Nanobody variants against an acyl carrier protein

The landmark of this binding site is the serine of an Asp-Ser-Leu motif, where acyl carrier proteins typically bear their phosphopantetheine arm. The target is an acyl carrier protein from Streptomycetaceae, and the binder is a nanobody.

Target sequence: MNDITSEITGFLSAALRRQVEPDDDYFAQGLADSLFALELVTFVESRFALTVQVEDLDLDSFRTANRITEFVRSKTGATESGEAHGEGS

Starting nanobody: QWQLVESGGGLVQAGGSLRLSCTASGFTVSNNVVGWYRQTAGNEREWVAFILRSGGAHYADSVKGRFTISRDNAKNTVYLQMNSLKPEDTAVYYCATARNPYYGEVSWGQGTPVTVSS

This is the structural model for those sequences.
Amino acid sequence: MNDITSEITGFLSAALRRQVEPDDDYFAQGLADSLFALELVTFVESRFALTVQVEDLDLDSFRTANRITEFVRSKTGATESGEAHGEGS
Amino acid sequence: QWQLVESGGGLVQAGGSLRLSCTASGFTVSNNVVGWYRQTAGNEREWVAFILRSGGAHYADSVKGRFTISRDNAKNTVYLQMNSLKPEDTAVYYCATARNPYYGEVSWGQGTPVTVSS
Repeated sequence: MNDITSEITGFLSAALRRQVEPDDDYFAQGLADSLFALELVTFVESRFALTVQVEDLDLDSFRTANRITEFVRSKTGATESGEAHGEGS
Repeated sequence: QWQLVESGGGLVQAGGSLRLSCTASGFTVSNNVVGWYRQTAGNEREWVAFILRSGGAHYADSVKGRFTISRDNAKNTVYLQMNSLKPEDTAVYYCATARNPYYGEVSWGQGTPVTVSS
């Protein structure tokens, strides 16, 4: 979770010009303006080479950095930590 | 370079319909998220809808069930079909796309005014 979540919080903090923590709901906190959803979806699609579907937005996948991380991992089928493939747990 | 031109606005009675068009040049609408926004005098622009690269649509709660966003890739155009219009929908409508989200670069059209009379 660290690398994906850190990239997302970095983007959010830069775009919103304040520190954003992984569980911050920046829409509910009034930090996001009317343009932010467009920019955020564009960033996630570009950075992680995926396509966002309407049902992803209806499930509130973009409300926090942690939820975006879960969305990215579900769409790429990856666990960058290696838990699905490399760690014999 | 990246340009968006809105058209189709006008005066309409409450309960009526309009279809707005947003024609793009310099980029393709199928490769970008394109949004519609609206602005009343003295207020910040309000998000209305966007169409995802997949073609899926997402709407503000105030317009769900009344507005439909779509696109025609052959014409490089995004549409906003506005039905059951209310006086509260009166605004200048803009389309937009994020050219470079890392730097906050958003390309806007010049806007098309919509007036809904009661």

All structures and effects here are computational predictions, with no confirmation by experiment. Residues are numbered sequentially, not by an antibody scheme. At the start, the nanobody's framework meets target Ser34 (the motif serine) and Leu35, CDR1 touches Leu38, CDR2 spans Glu45 to Leu57, and CDR3 lies over Phe11, Glu39, Thr42 and Phe43. Each variant is compared with its parent, the best design so far.

Variant 1. A96I is predicted to be deleterious. Ala96, at the base of CDR3, only grazes target Leu38, and with isoleucine the nanobody has no reliable placement. The larger, branched side chain may fit poorly among its present neighbours. The starting design remains the parent.

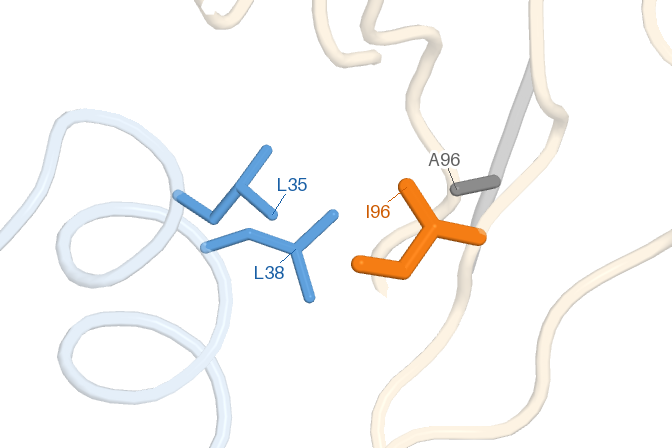
A96I beside target Leu35 and Leu38, with the old side chain in gray, the new one in orange and target residues in blue. These views use one predicted model apiece and draw its polar contacts as dashes; some don't hold up in repeat predictions, and the text doesn't count them.

Variant 2. N100G gives a predicted gain and is carried forward. Asn100 in CDR3 has no steady partner, and glycine merely brushes target Thr42 and Ser46. Nearby, binder Pro101 trades target Glu39 and Thr42 for Arg47, and binder Tyr103 settles on target Phe11 and Ala15. Glycine's backbone freedom may let the loop lie more favorably.

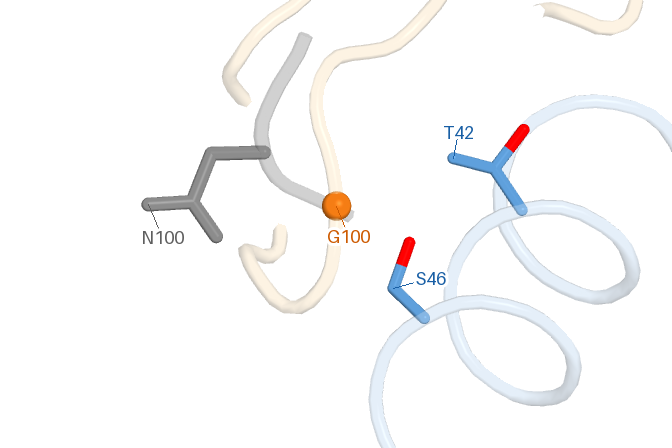
N100G near target Thr42 and Ser46, with the two binders superimposed.

Variant 3. V33F/L52Y/R99N brings a large predicted loss. In the parent, Val33 of CDR1 rests on target Leu38, Leu52 of CDR2 on Gln53, Val54 and Leu57, and Arg99 of CDR3 just reaches Thr42. The variant cannot be placed with confidence. Two new aromatic rings could crowd the interface, but no single mutation can be blamed.

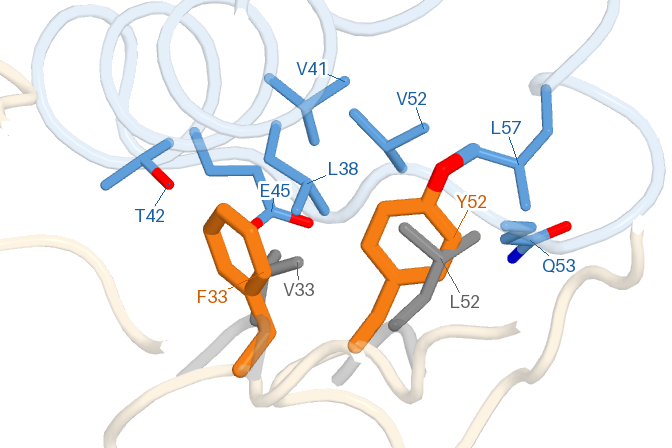
L52Y and V33F among target residues including Leu38, Gln53 and Leu57.

Variant 4. H58S/G100N/P101W is predicted to be strongly deleterious. It replaces binder His58, which lies against target Leu57, and binder Pro101, which meets target Arg47, and it yields no dependable complex. Undoing the favorable glycine at position 100 probably contributes.

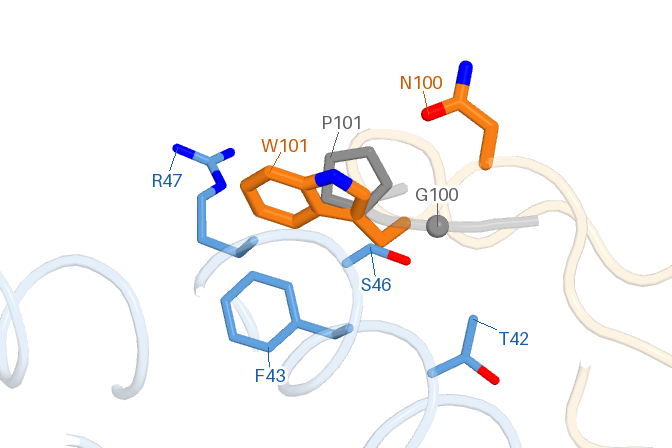
P101W and G100N near target Thr42, Phe43, Ser46 and Arg47, with the two binders superimposed.

Variant 5. For R53N/P101N/V106I, the prediction is a large loss. The parent's Arg53 in CDR2 leans on target Glu45 and hydrogen-bonds to the Leu50 backbone. In CDR3, Pro101 contacts target Arg47, and Val106 contacts target Leu35 and Glu39. The new arrangement is too uncertain to show which contacts survive.

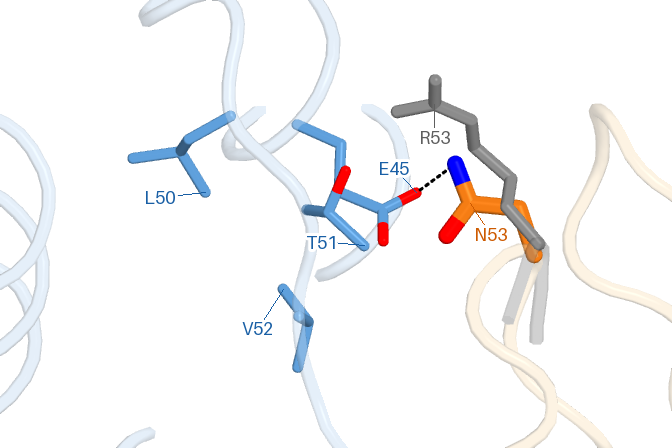
R53N with target Glu45, Leu50, Thr51 and Val52.

Variant 6. H58K is predicted to be beneficial, and this variant becomes the parent. His58 in CDR2 sits against target Leu57, whereas lysine lies along Val54 and forms a salt bridge with Asp58. A flexible hydrocarbon stem with a charged tip plausibly suits a nonpolar patch bordered by an acid.

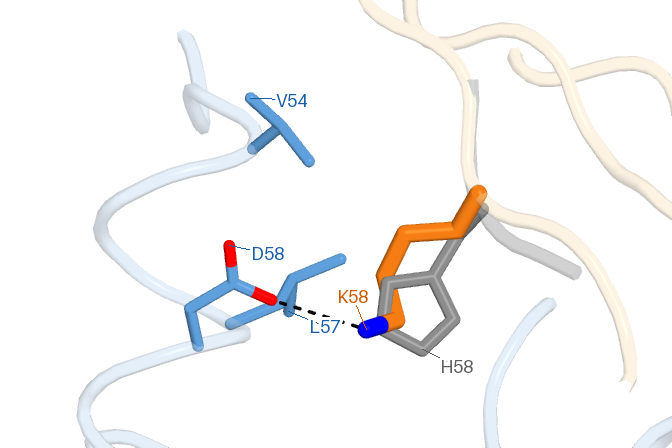
H58K with target Val54, Leu57 and Asp58.

Variant 7. F50V is predicted to be neutral. Phe50 in CDR2 reaches target Leu57, while the shorter valine finds no consistent partner. The ring's contact therefore seems to add little here. The parent is unchanged.

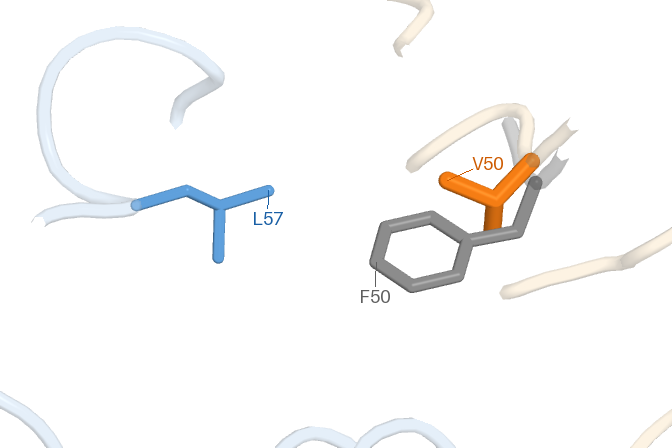
F50V beside target Leu57.

Variant 8. K58V makes no appreciable predicted difference. Valine keeps the contact with target Val54 but gives up the Asp58 salt bridge, and binder Phe50 shifts from target Leu57 to Leu38. The charge pair appears dispensable in this setting, perhaps because nonpolar packing compensates. The parent keeps lysine.

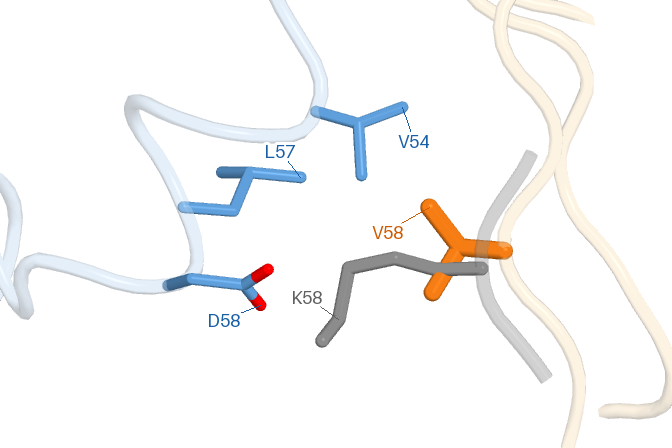
K58V with target Val54, Leu57 and Asp58.

Variant 9. F50V/A96I/A98V yields a predicted gain, and all three mutations pass into the parent. Binder Val50 now meets target Leu38, Ile96 lightly touches Leu35 and Leu38, and Val98 in CDR3 adds Leu38 to alanine's contacts with Glu39 and Thr42. Framework Tyr37 gains hydrogen bonds to target Ser34 and the Leu35 backbone, while binder Val33 eases off Leu38. Since A96I alone is a predicted loss and F50V alone neutral, it is tempting to credit A98V. It is not tested alone, however, and the three may fit around Leu38 jointly.

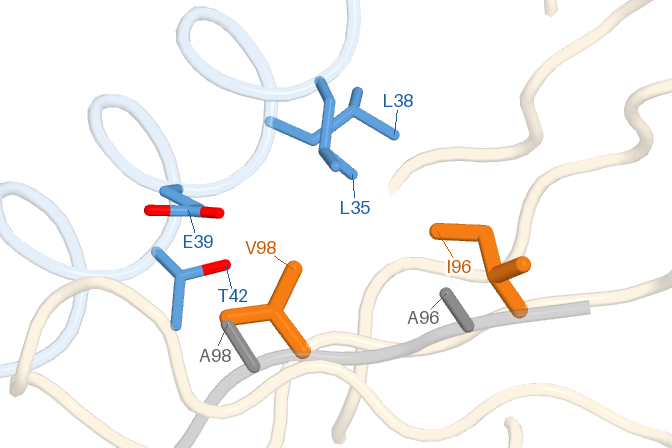
A98V and A96I with target Leu35, Leu38, Glu39 and Thr42.

Variant 10. V33Q results in a predicted loss. Binder Val33 only skims target Leu38 and Thr42. Glutamine packs against Leu38 and hydrogen-bonds to Glu45, and binder Arg53 gains a hydrogen bond to target Thr51. These added contacts do not explain the loss.

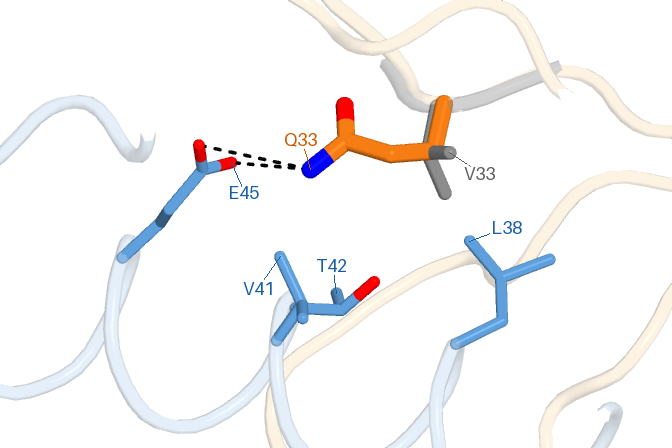
V33Q with target Leu38, Val41, Thr42 and Glu45.

Variant 11. K58S/V98A/P101W is predicted to be strongly deleterious. Ser58 loses target Val54 and Asp58 and scarcely reaches Leu57. Binder residues 98 and 50 both let go of target Leu38, and Trp101 lies on target Arg47 where proline meets Phe43. Thinner packing on two nonpolar patches is a likely cause, though the mutations cannot be separated.

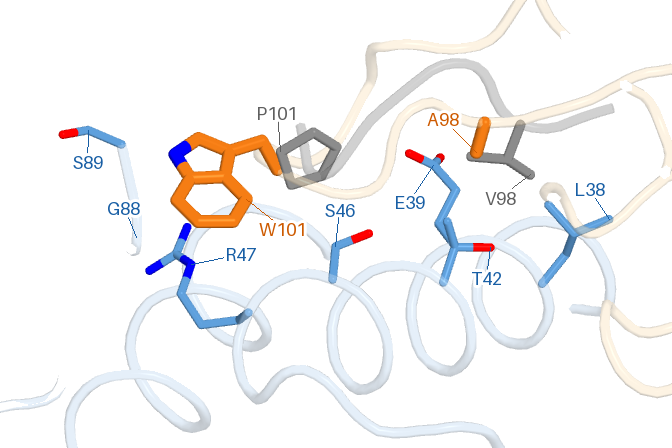
V98A and P101W among target residues including Leu38, Glu39, Thr42 and Arg47.

Variant 12. L52V causes a large predicted loss. Leu52 in CDR2 spans target Gln53, Val54 and Leu57, but valine retains only Val54. Both side chains are aliphatic, so leucine's extra reach and its shape seem to be what matter.

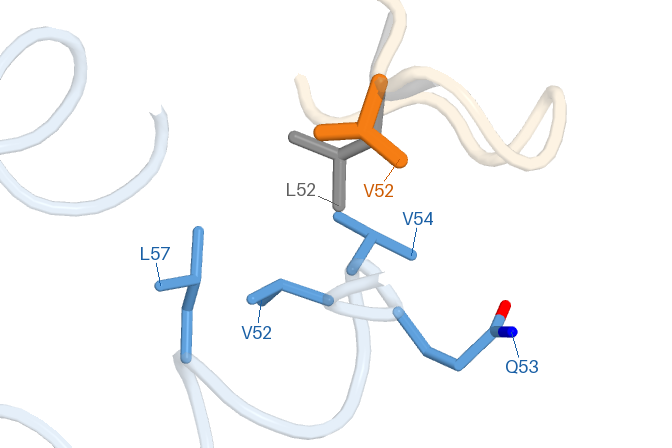
L52V with target Val52, Gln53, Val54 and Leu57.

Variant 13. G104K is predicted to be deleterious. The backbone of Gly104 in CDR3 hydrogen-bonds to target Glu39. Lysine loses that bond and, despite its opposite charge, only brushes the glutamate, while binder Tyr103 leaves target Ala15. A side chain here may disturb the shape of the loop.

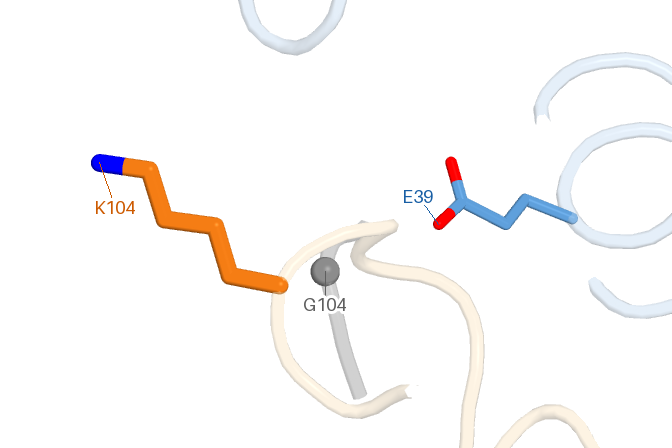
G104K beside target Glu39.

Variant 14. With I96A/V98L/Y103P comes a large predicted loss. Ala96 has no steady contact, Leu98 keeps valine's partners, and Pro103 replaces tyrosine's packing on target Phe11 and Ala15 with glancing contacts to Phe11 and Glu39. Binder Tyr37 also loses its hydrogen bonds to target Ser34 and Leu35, and binder Val50 leaves Leu38, so the damage may have several sources.

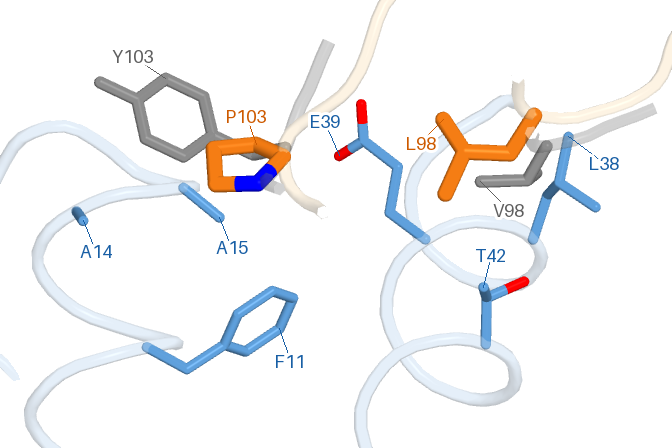
V98L and Y103P among target residues including Phe11, Ala15, Leu38 and Glu39.

Variant 15. S54F is predicted to be strongly deleterious. Ser54 in CDR2 hydrogen-bonds to target Gln53, which a phenylalanine side chain cannot do, and the variant has no trustworthy placement. The missing hydroxyl, the added bulk or both could be responsible.

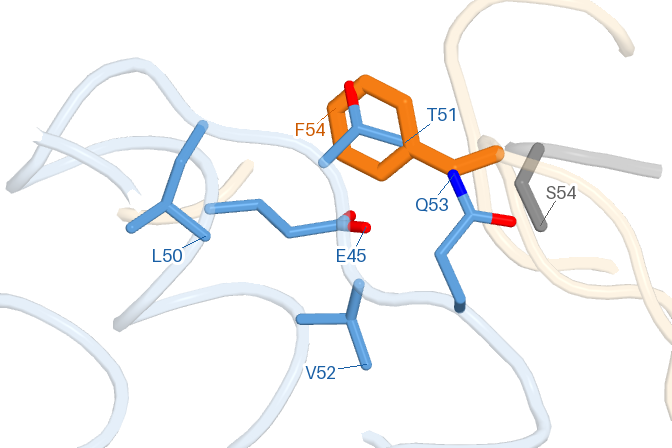
S54F near target Glu45 and Leu50 through Gln53, with the two binders superimposed.

Variant 16. V33P/V98P/Y103P produces a large predicted loss. All three prolines contact the target: Pro33 at Leu38, Pro98 at Leu38, Glu39 and Thr42, and Pro103 at Phe11, Ala14 and Ala15. However, binder Val50 leaves Leu38, and binder Tyr37 exchanges its hydrogen bonds for one to the Ser34 backbone. Proline restricts the backbone and lacks an amide hydrogen, so distortion of the binder is plausible.

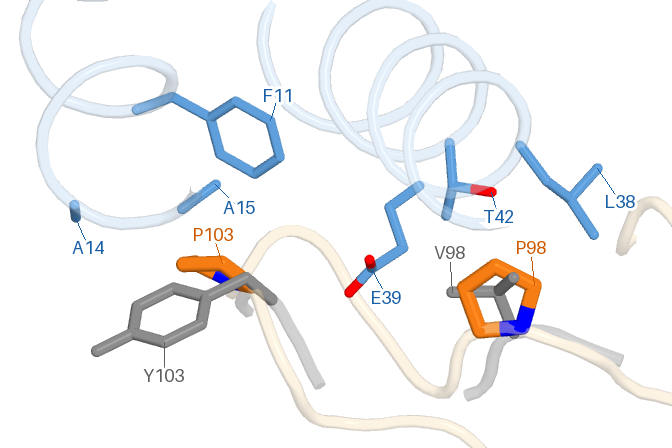
Y103P and V98P with target Phe11, Ala14, Ala15, Leu38, Glu39 and Thr42.

Variant 17. R53N is a predicted loss. Binder Arg53 forms a salt bridge with target Glu45 and a hydrogen bond to the Leu50 backbone. The shorter, uncharged asparagine makes neither and hardly reaches Glu45, which suggests that length and charge are useful here.

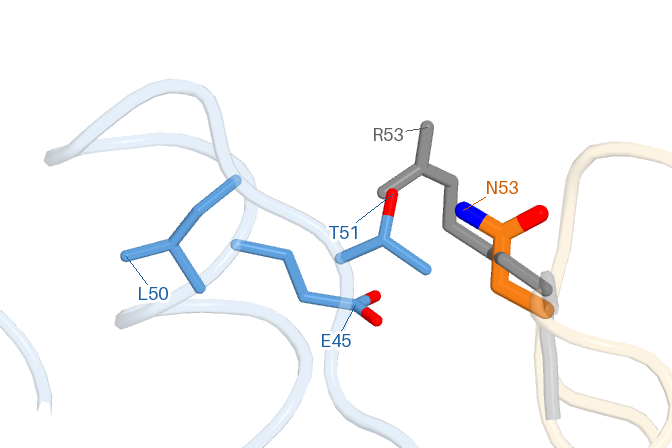
R53N with target Glu45, Leu50 and Thr51.

Variant 18. K58Y is predicted to be strongly deleterious. Tyrosine preserves the packing on target Val54 and Leu57 but loses the Asp58 salt bridge. Valine gives up that bridge without penalty in an earlier parent, so charge alone is an incomplete explanation. The ring's bulk or the changed surroundings may matter too.

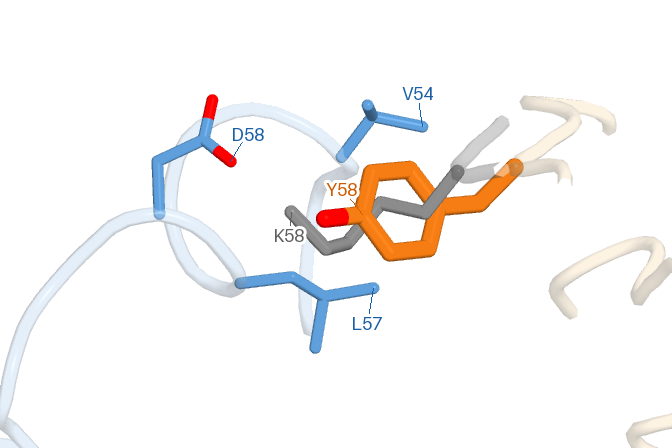
K58Y with target Val54, Leu57 and Asp58.

Variant 19. V98L leads to a large predicted loss. Leucine keeps target Leu38 and Thr42 but loses Glu39. Binder Gly104 and Val106 also part from Glu39, and binder Tyr103 from target Ala15. One extra carbon and a different branch point appear enough to unseat the rest of CDR3.

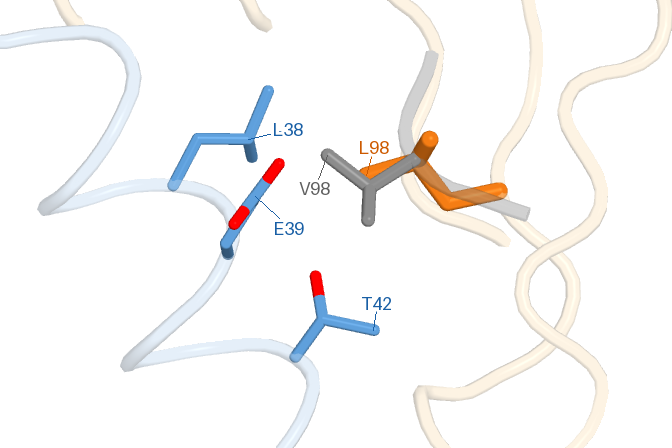
V98L with target Leu38, Glu39 and Thr42.

The best design overall is variant 9. It differs from the start by F50V/H58K/A96I/A98V/N100G, a large predicted gain, and its interface is modelled with confidence.

Final nanobody: QWQLVESGGGLVQAGGSLRLSCTASGFTVSNNVVGWYRQTAGNEREWVAVILRSGGAKYADSVKGRFTISRDNAKNTVYLQMNSLKPEDTAVYYCITVRGPYYGEVSWGQGTPVTVSS

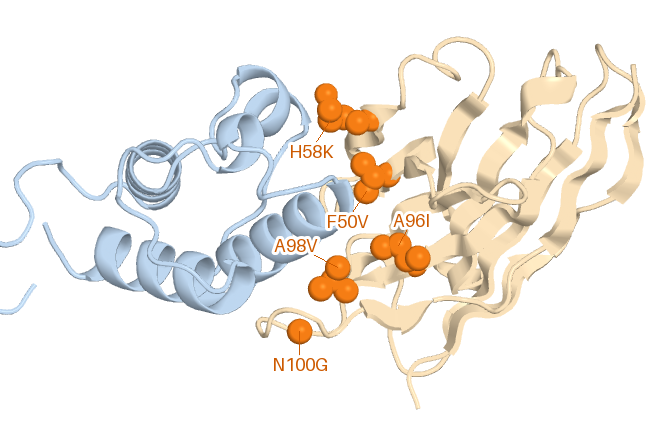
The whole final complex, with the target in pale blue, the binder in pale orange and side chains that differ from the start as orange spheres.

Against this target, the predictions favor closely sized aliphatic side chains on the nonpolar patches. Binder Val50, Ile96 and Val98 work as a set around target Leu38, and binder Leu52 reaches across target Gln53, Val54 and Leu57. In CDR3, Tyr103 covers target Phe11 and Ala15, Pro101 meets Phe43, and Val106 meets Leu35 and Glu39, although none of these three is tested alone. Glycine is preferred at binder positions 100 and 104, the latter bonding through its backbone to target Glu39.

Around this packing, the favored design pairs binder Arg53 with target Glu45 and the Leu50 backbone, Ser54 with target Gln53, and Tyr37 with target Ser34 and Leu35. Lysine suits binder position 58, beside target Val54 and Asp58, though valine does about as well where it is tried.

The predictions argue against aromatic rings in place of binder Ser54 or Lys58, shorter side chains at 52 or 53, glutamine at 33, leucine at 98, lysine at 104, and several new prolines at once. They also counsel judging neighbours together, since Ile96 is unfavorable alone yet belongs to the best combination.